# A minibinder against an NTF2 family protein

The starting design is a helical minibinder that lays helices 3 and 4 against a nuclear transport factor 2 (NTF2) family protein from Bacteroidales. All structures and binding effects here are computed, not measured.

Target: MTEGIADATLQKAMEKNASLLLSSFNTAVMEGKKPKIDKDWCTDGAKKSIEELWKNSTIACPLSLVKEKVTRLPGGGYQIRNIAITVLSAPKDKQDQEIVINFSNQGLIDYVNIALEQNRYVDIIGANISLKDFARRQIIVDFVESFRTAYNRKDIKYIESVFSDDALIITGKVIKVKKSDNPYFNSLGRERVEYMTQSKAQYIAGLKRCFKRNKYIDVEFEDIEVMRHPANPTIYGVTLKQEWGSSTYNDTGFVFLLIDFKDETQPCIQVRTWQPERYNNKVLDRNERFSLDSFNIH

Starting design: MDFDALVDEMLRRMKGMSDEEIEAYLRRMLRDKFGVSPEDPNLDLFIDFLKNEFRAGRSADFFKLILMALGADD

Co-folded model of the target and the binder:
């Protein structure tokens, strides 16, 4: 309402800072060097985050000018989405992507993410049933983008910050079972999924070791769905298909996240599950996948 | 409510409006048709979203989905 003059000046500053970032990427590509990130147009945390992103992704921007729309973020700050980029380090069929730039209240670049696909973003946001649900869905989209990017950057501090201290982590593993003399059991296949539970501390410790062992981590999230709990409106479920690529191994699995909005400004993961995509040469059935109704919530 | 008629009117009116005019129109429409308080702390966020998606050229079906979902919680 009273955002005219302050917003116009701030919007121009954000457009300028975004253009400086994209120019720094293009210059880095041309020179074969790291991008020169100046704290005059980004926060100190953003500078470090962008440098870590570059280690895993070489990004060029075909646009000379940023004119994309600025939106306000729930809880403060601003965002520009739908900025076309080319990820030169990606396979040819995955090079054309979009980048999302988050800004502080002062218009400094605060975080940079590879965007969710536009259709997925729209589907998540368009399922809102109230203005509060809309705001929470915006926070979840930003969270999912940041969570994926945090793995790619090996940003252990971010990942640790988004898990509840009492979070439950469940991980499935394909194991082989011995052939039976009973044809019925053999018809069920020679593989099963065995589940283990971890605390937050155990999960983070394992992830730190994984980050040290791997030269790169390249995570993609697909088929993202968001559901609000029907009885408890502060509880949301996120399901997705995770493509994990790293220097030591690759796999595909289904992830479920149970997210709690006890703190409206930062979602907190209460449950994370991972299940292998396939066992017995079949894709895990949808009714075998963890979802919001798999967990008793009060 | 006739969401087809509402969205067709909305898109027709906003065509040719400035950003400030769109914001004022959407604020009135949400109050009058959906009972959204002008003091709702998430209203500006939602108006920015609708305006930006309109400028992006989203279809009438997109806006029907958004507004029907919002109206379902009345």
């Amino acid at each position: 309402m009273t955002e005219g003059i302050a917003d116009a000046t701030l919007q121009k500053a954000m457009e300028k800072n975004a253009s400086l970032l994209l120019s720094s990427f293009n210059t880095a590509v041309m020179e074969g060097k790291k991008p020169k990130i100046d704290k005059d147009w980004c926060t100190d945390g953003a500078k470090k985050s962008i440098e870590e992103l570059w280690k895993n992704s070489t990004i060029a921007c075909p646009l000379s000018l940023v004119k994309e729309k600025v939106t306000r973020l729930p809880g403060g700050g601003y965002q520009i989405r739908n900025i076309a980029i080319t990820v030169l380090s990606a396979p040819k069929d995955k090079q054309d992507q979009e980048i999302v730039i988050n800004f502080s209240n002062q218009g400094l670049i605060d975080y940079v993410n590879i965007a969710l696909e536009q259709n997925r973003y729209v589907d998540i946001i368009g399922a809102n049933i109230s203005l509060k649900d809309f705001a929470r869905r915006q926070i979840i989209v930003d969270f999912v983008e940041s969570f994926r990017t945090a793995y790619n950057r090996k940003d252990i501090k971010y990942i640790e910050s988004v898990f509840s201290d009492d979070a439950l982590i469940i991980t499935g593993k394909v194991i082989k079972v011995k052939k039976s003399d009973n044809p019925y059991f053999n018809s069920l296949g020679r593989e099963r999924v065995e589940y283990m539970t971890q605390s937050k501390a155990q999960y983070i410790a394992g992830l730190k070791r994984c980050f040290k062992r791997n030269k790169y981590i390249d995570v993609e999230f697909e088929d993202i769905e968001v559901m609000r709990h029907p009885a408890n409106p502060t509880i949301y479920g996120v399901t997705l298909k995770q493509e994990w690529g790293s220097s030591t191994y690759n796999d595909t699995g289904f992830v479920f996240l149970l997210i709690d909005f006890k703190d409206e400004t930062q979602p907190c993961i209460q449950v994370r599950t991972w299940q292998p995509e396939r066992y017995n040469n079949k894709v895990l059935d949808r009714n075998e996948r963890f979802s919001l109704d798999s967990f008793n919530i009060h | 409510m006739d969401f087809d008629a509402l969205v067709d009117e909305m898109l027709r009116r906003m065509k040719g409006m400035s950003d400030e005019e769109i914001e004022a129109y959407l604020r009135r429409m949400l109050r009058d048709k959906f009972g959204v308080s002008p003091e709702d702390p998430n209203l500006d966020l939602f108006i920015d979203f609708l305006k930006n998606e309109f400028r992006a050229g989203r279809s009438a079906d997109f806006f029907k989905l958004i507004l029907m979902a919002l109206g379902a919680d009345d």

Binder L45, F46 and F49, on helix 3, cover a hydrophobic patch that includes target I125, L131 and F134, while binder D44 forms a salt bridge with target R72. Helix 4 runs past target V122, G126 and S130. Each round mutates the baseline, the best design so far.

## The edges of the interface

Round 1 combines S37D, N52D and F62Y. Binder N52 rests on target K69, F62 on target V122, and loop residue S37 has no steady partner. Is the variant predicted to strengthen or weaken binding?

To weaken it, and the baseline stands. No reliable pose emerges, so the added charges and the new hydroxyl cannot be judged separately.

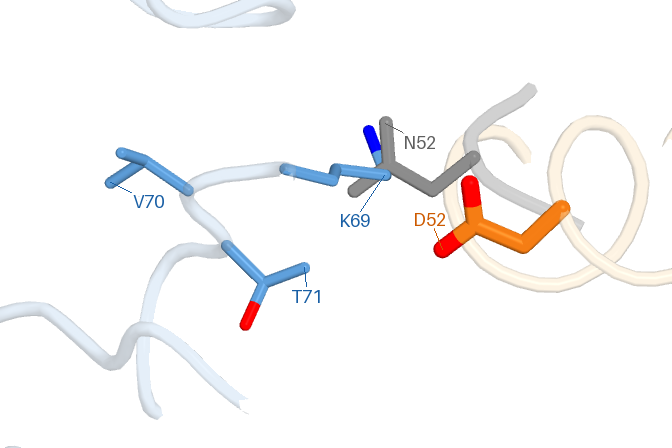
N52D beside target K69, V70 and T71, with the old side chain gray, the new one orange and target residues blue. Throughout, dashed lines are the polar contacts of just the one model drawn; only those that persist from model to model count as bonds in the text.

Round 2 reverses a charge on helix 2 with E23K. E23 makes no lasting target contact. Does this impair binding?

No, predicted binding improves greatly, and E23K enters the baseline. K23 has no steady partner either, though binder K51 gains a hydrogen bond to the backbone of target E68, and binder D19 nears that residue's like charge. Longer-range electrostatics may help, but the contacts do not explain so large a gain.

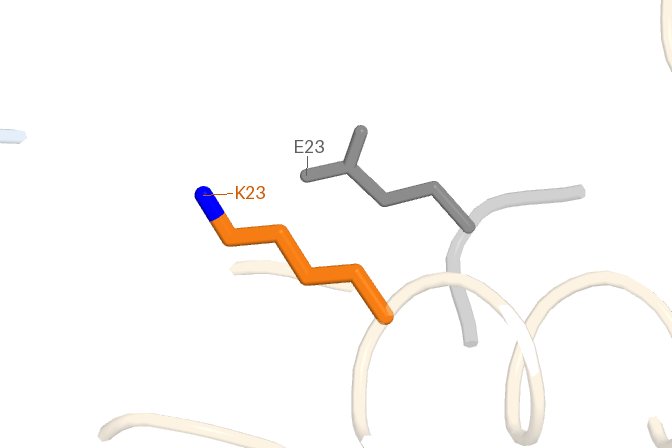
E23K, with no target residue close enough to draw.

## The hydrophobic patch and helix 4

Round 3 pairs L45R with D73E. Binder L45 packs against target F134 and A135, and D73, in the tail, grazes target I129. What happens to binding?

It is predicted to fall sharply, with no dependable pose, and both mutations are dropped. A charge in the hydrophobic patch is the likelier cause, though it is not tested alone.

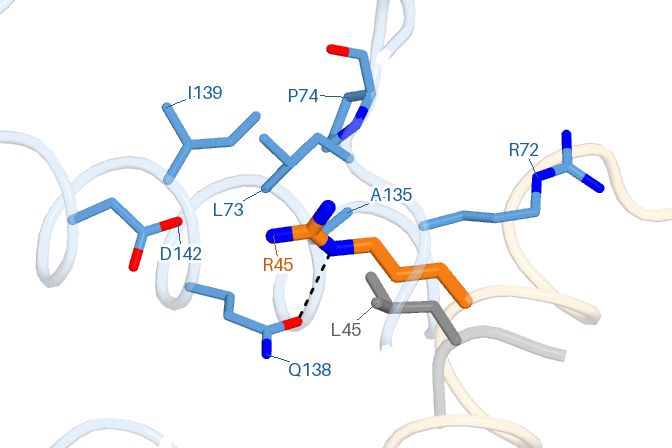
L45R among target R72, L73, P74, A135 and Q138.

Round 4 brings L45M and L70H. Binder L45 sits on target F134 and A135, and L70, on helix 4, on target S130 and L131. Should these go forward?

Yes; together they boost predicted binding and join the baseline. The pose shifts. M45 keeps leucine's partners and adds target T71, P74 and Q138, while H70 adds a hydrogen bond to target N128. Binder D44 regains its salt bridge to target R72. Methionine's flexible reach may suit this site, but the pair shares the credit.

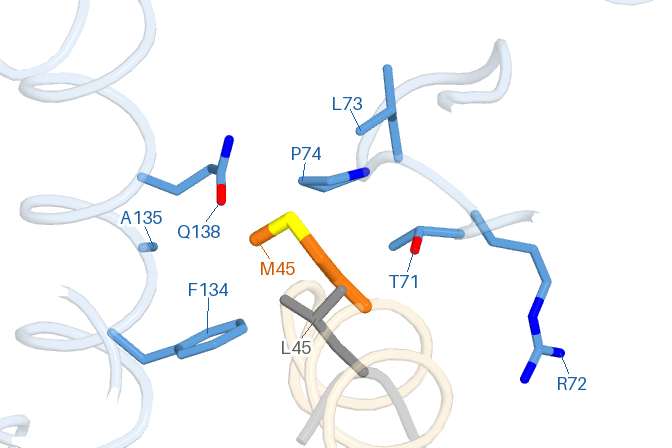
L45M among target T71, P74, F134, A135 and Q138.

Round 5 tries S37D, L67F and H70L. Binder H70 bonds to target N128 and touches target S130 and L131; S37 and L67 lack steady partners. Is binding predicted to strengthen or weaken?

Neither; it stays about the same, and the baseline is kept. L70 holds only target S130, while D37 and F67 find no partner. The histidine's hydrogen bond seems dispensable here, hinting that M45 mattered more in round 4.

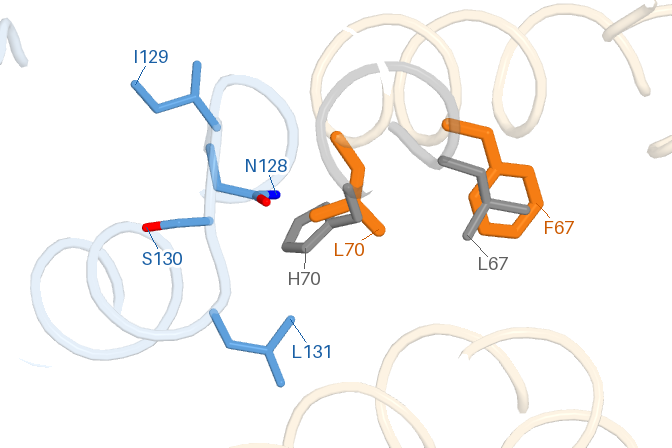
H70L and L67F, with the target stretch from N128 to L131.

Round 6 introduces R27Y and M45F. Binder R27, on helix 2, lies near the like charge of target R72, and M45 spans from target T71 to Q138. Do these impair binding?

Yes, predicted binding suffers badly, and neither is kept. Y27 has no steady contact, F45 loses target A135, and binder D48 loses its salt bridge to target R72. A rigid ring may fit worse than methionine, although R27Y could also be responsible.

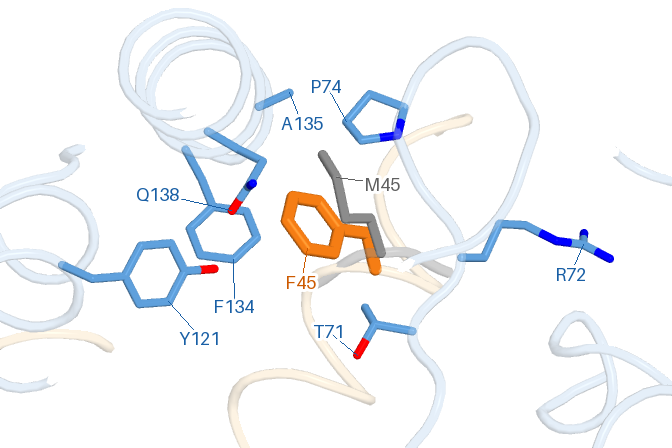
M45F among target T71, R72, P74, F134 and Q138.

Round 7 tests D73E alone. In this baseline, binder D73 has no persistent contact. What happens to binding?

It is predicted to stay put, so the baseline is unchanged. The longer acid finds no partner either, which supports suspecting R45 in round 3.

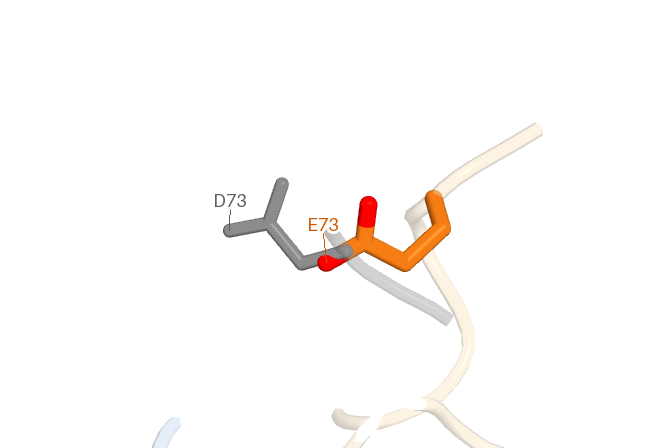
D73E, with no target residue within drawing range.

## Helix 3 and the target strand

Round 8 makes D44T, I47V and D48T. Binder D44 and D48 both form salt bridges with target R72, which I47 brushes; D48 also bonds to that arginine's backbone. Should these be adopted?

No; they undermine predicted binding. The pose shifts, T44 moves to target E3, T48 only skims target T71, and V47 loses contact. Neutral threonines cannot replace the salt bridges, which probably accounts for the decline.

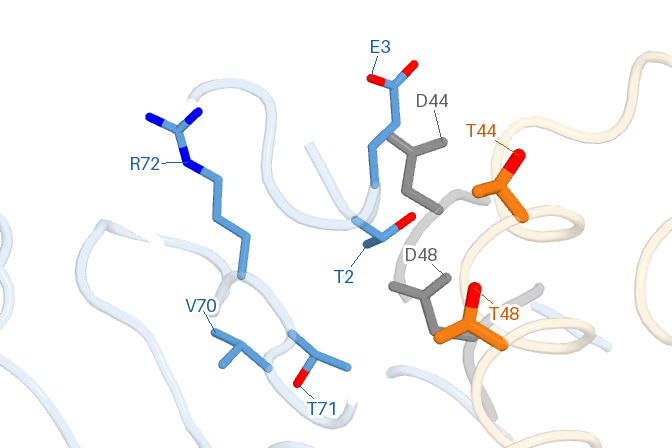
D48T and D44T near target E3, T71 and R72.

Round 9 makes P41S, in the loop just before helix 3. Binder P41 lightly touches target P74. Is this predicted to strengthen or weaken binding?

To weaken it greatly, so proline stays. S41 has no steady contact, and binder M45 and D48 lose packing on target T71 and R72, respectively. Proline restricts the backbone and may hold the start of the helix in place.

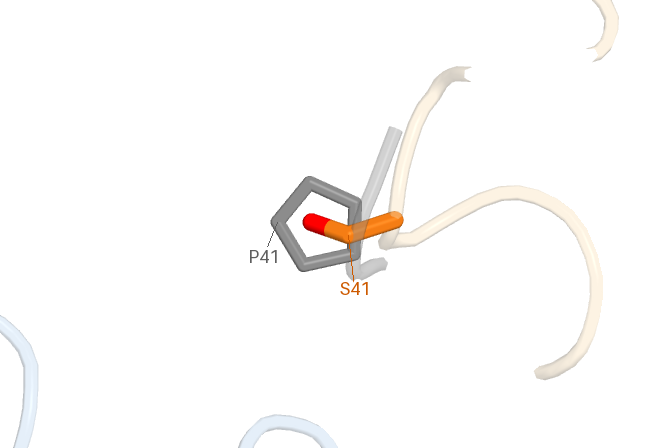
P41S, with no target residue near enough to show.

Round 10 combines M45L and K51V. Binder M45 reaches both the target strand and the helix carrying F134, while K51 grazes target E68. Is binding impaired?

Yes, severely in the prediction, and both are discarded. The pose moves, L45 loses target T71 and Q138, and V51 has no partner. This again suggests that methionine's reach matters, though losing the lysine may contribute.

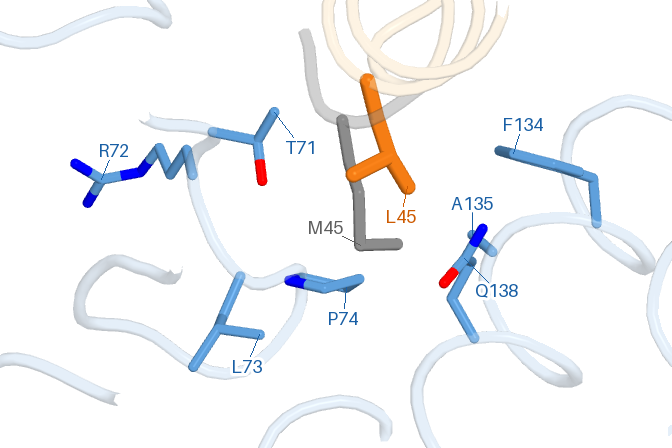
M45L among target T71, P74, F134, A135 and Q138.

Round 11 pairs P41E with N52D. Binder P41 brushes target P74, and N52 hydrogen-bonds to target T71 and the backbone of target K69. What happens to binding?

It is expected to drop steeply, and the baseline holds. E41 gains a salt bridge to target K132, but D52 loses its hydrogen bonds. Aspartate cannot donate them as asparagine does, and the proline is gone again; either change could be costly.

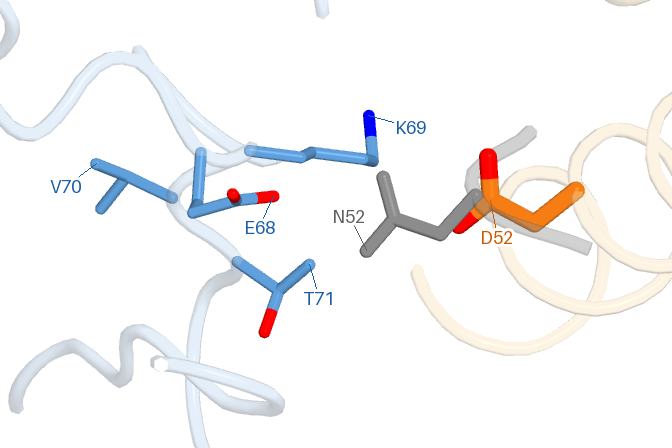
N52D beside target E68, K69, V70 and T71.

Round 12 makes D48E and F49Y. Binder D48 grips target R72 by side chain and backbone, and F49 packs against target Y121, I125 and F134. Should they be carried forward?

No; predicted binding is far weaker, and the pose is uncertain. A longer acid may miss the geometry at target R72, or a hydroxyl may sit poorly in the hydrophobic patch.

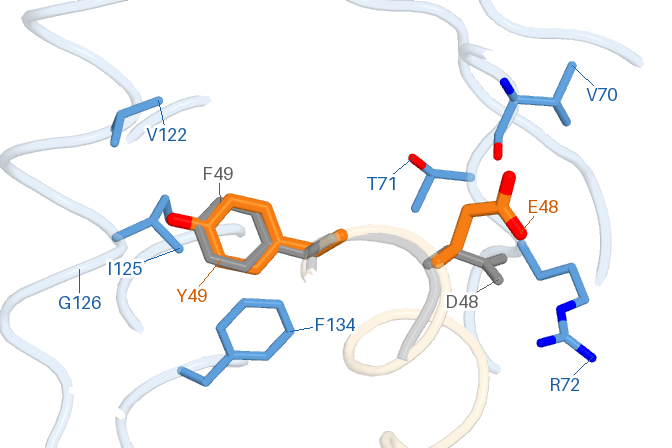
F49Y and D48E laid onto the baseline pose, near target R72, I125 and F134.

Round 13 makes D44Y alone. Binder D44 lies against target R72 in a salt bridge. Is binding predicted to strengthen or weaken?

To weaken sharply, with no trustworthy pose, so D44 remains. Tyrosine removes the charge and adds bulk, suggesting that this site prefers a small acid.

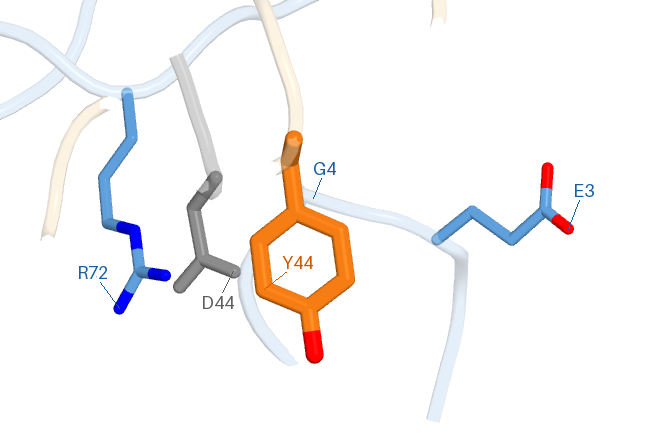
D44Y near target E3, G4 and R72.

## The binder's loops and central face

Round 14 combines E39N, L67F and D73E. None of these binder residues, L67 on helix 4 and the others in loops, has a steady target contact. Do the mutations impair binding?

No, predicted binding improves, and all three enter the baseline. E73 now touches target S130, while N39 and F67 remain out of contact. Binder M45 trades target A135 for target L73, and binder E53 and F62 gain target V122 and G126, respectively. The benefit may be indirect; D73E alone was neutral, and no single mutation can be credited.

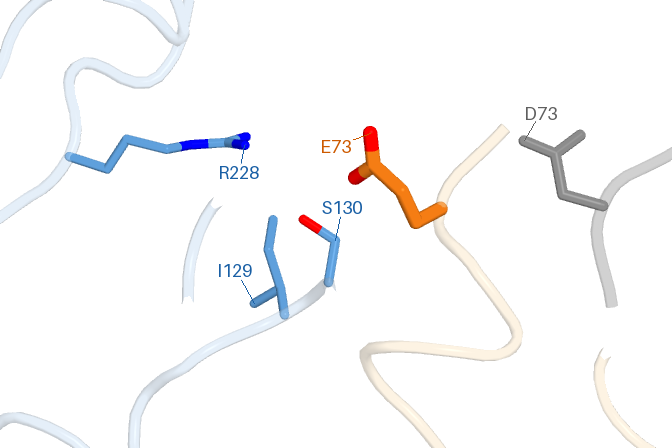
D73E near target I129, S130 and R228, with the old binder laid onto the new pose.

Round 15 tries D44N, F49Y and E53H. Binder D44 pairs with target R72, F49 covers target I125 and F134, and E53 rests on target V122. What happens to binding?

It is predicted to fall a long way, and none is kept. N44 still touches target R72 but loses the salt bridge, Y49 keeps its partners, and H53 barely reaches target V122. The missing charge is a plausible cause, in line with rounds 8 and 13.

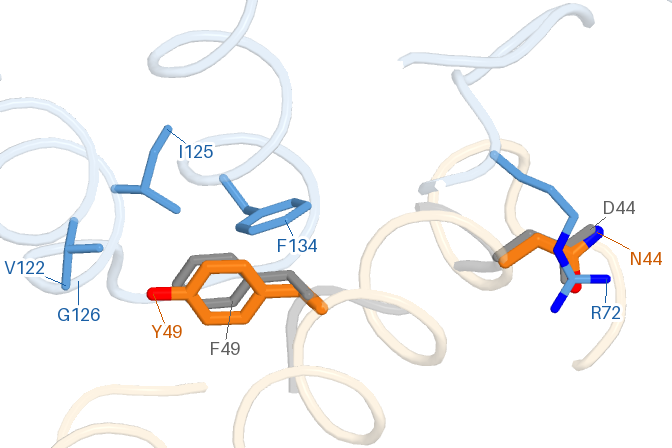
F49Y and D44N near target R72, I125 and F134.

Round 16 makes D48Y and H70M. Binder D48 holds target T71 and R72, while H70 hydrogen-bonds to target N128 and the backbone of target S130. Should these go forward?

No; predicted binding is much poorer, and no convincing pose forms. Since leucine was tolerated at position 70 earlier, losing the aspartate is the stronger suspect.

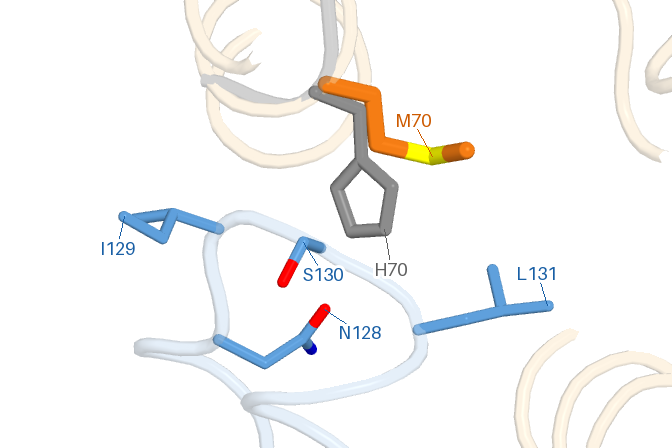
H70M laid onto the baseline pose, beside target N128, I129, S130 and L131.

## What the target wants

The best design comes from round 14 and carries E23K, E39N, L45M, L67F, L70H and D73E. Its modelled interface is confident, and its predicted binding is far better than the start's.

Final design: MDFDALVDEMLRRMKGMSDEEIKAYLRRMLRDKFGVSPNDPNLDMFIDFLKNEFRAGRSADFFKLIFMAHGAED

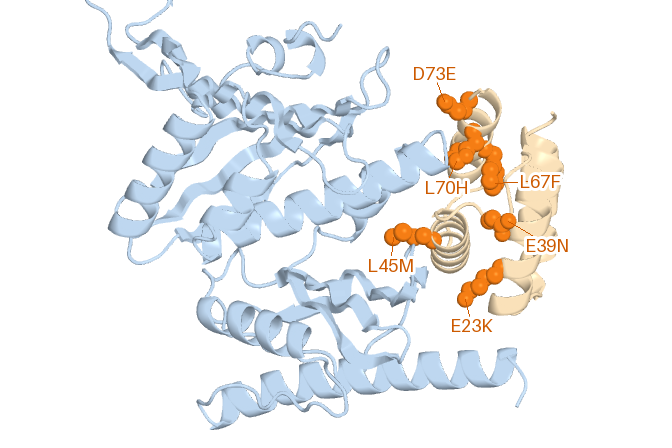
The final complex, with the target pale blue, the binder pale orange and side chains that differ from the start as orange spheres.

The predictions favor a binder whose helix 3 carries the interface. Aspartates at 44 and 48 clasp target R72, a flexible methionine at 45 reaches from target T71 to F134 and Q138, and phenylalanines at 46 and 49 cover target I125, L131 and F134. N52 supplies a neutral hydrogen-bonding group beside target T71. On helix 4, histidine suits the target loop from N128 to S130, though it seems replaceable. Away from the core, lysine at 23 and proline at 41 are favored, each by a single-mutation comparison.

The predictions argue against removing or enlarging either aspartate, or replacing the proline. They also disfavor arginine or phenylalanine at 45, tyrosine at 49 and aspartate at 52, although these were tried only alongside other mutations.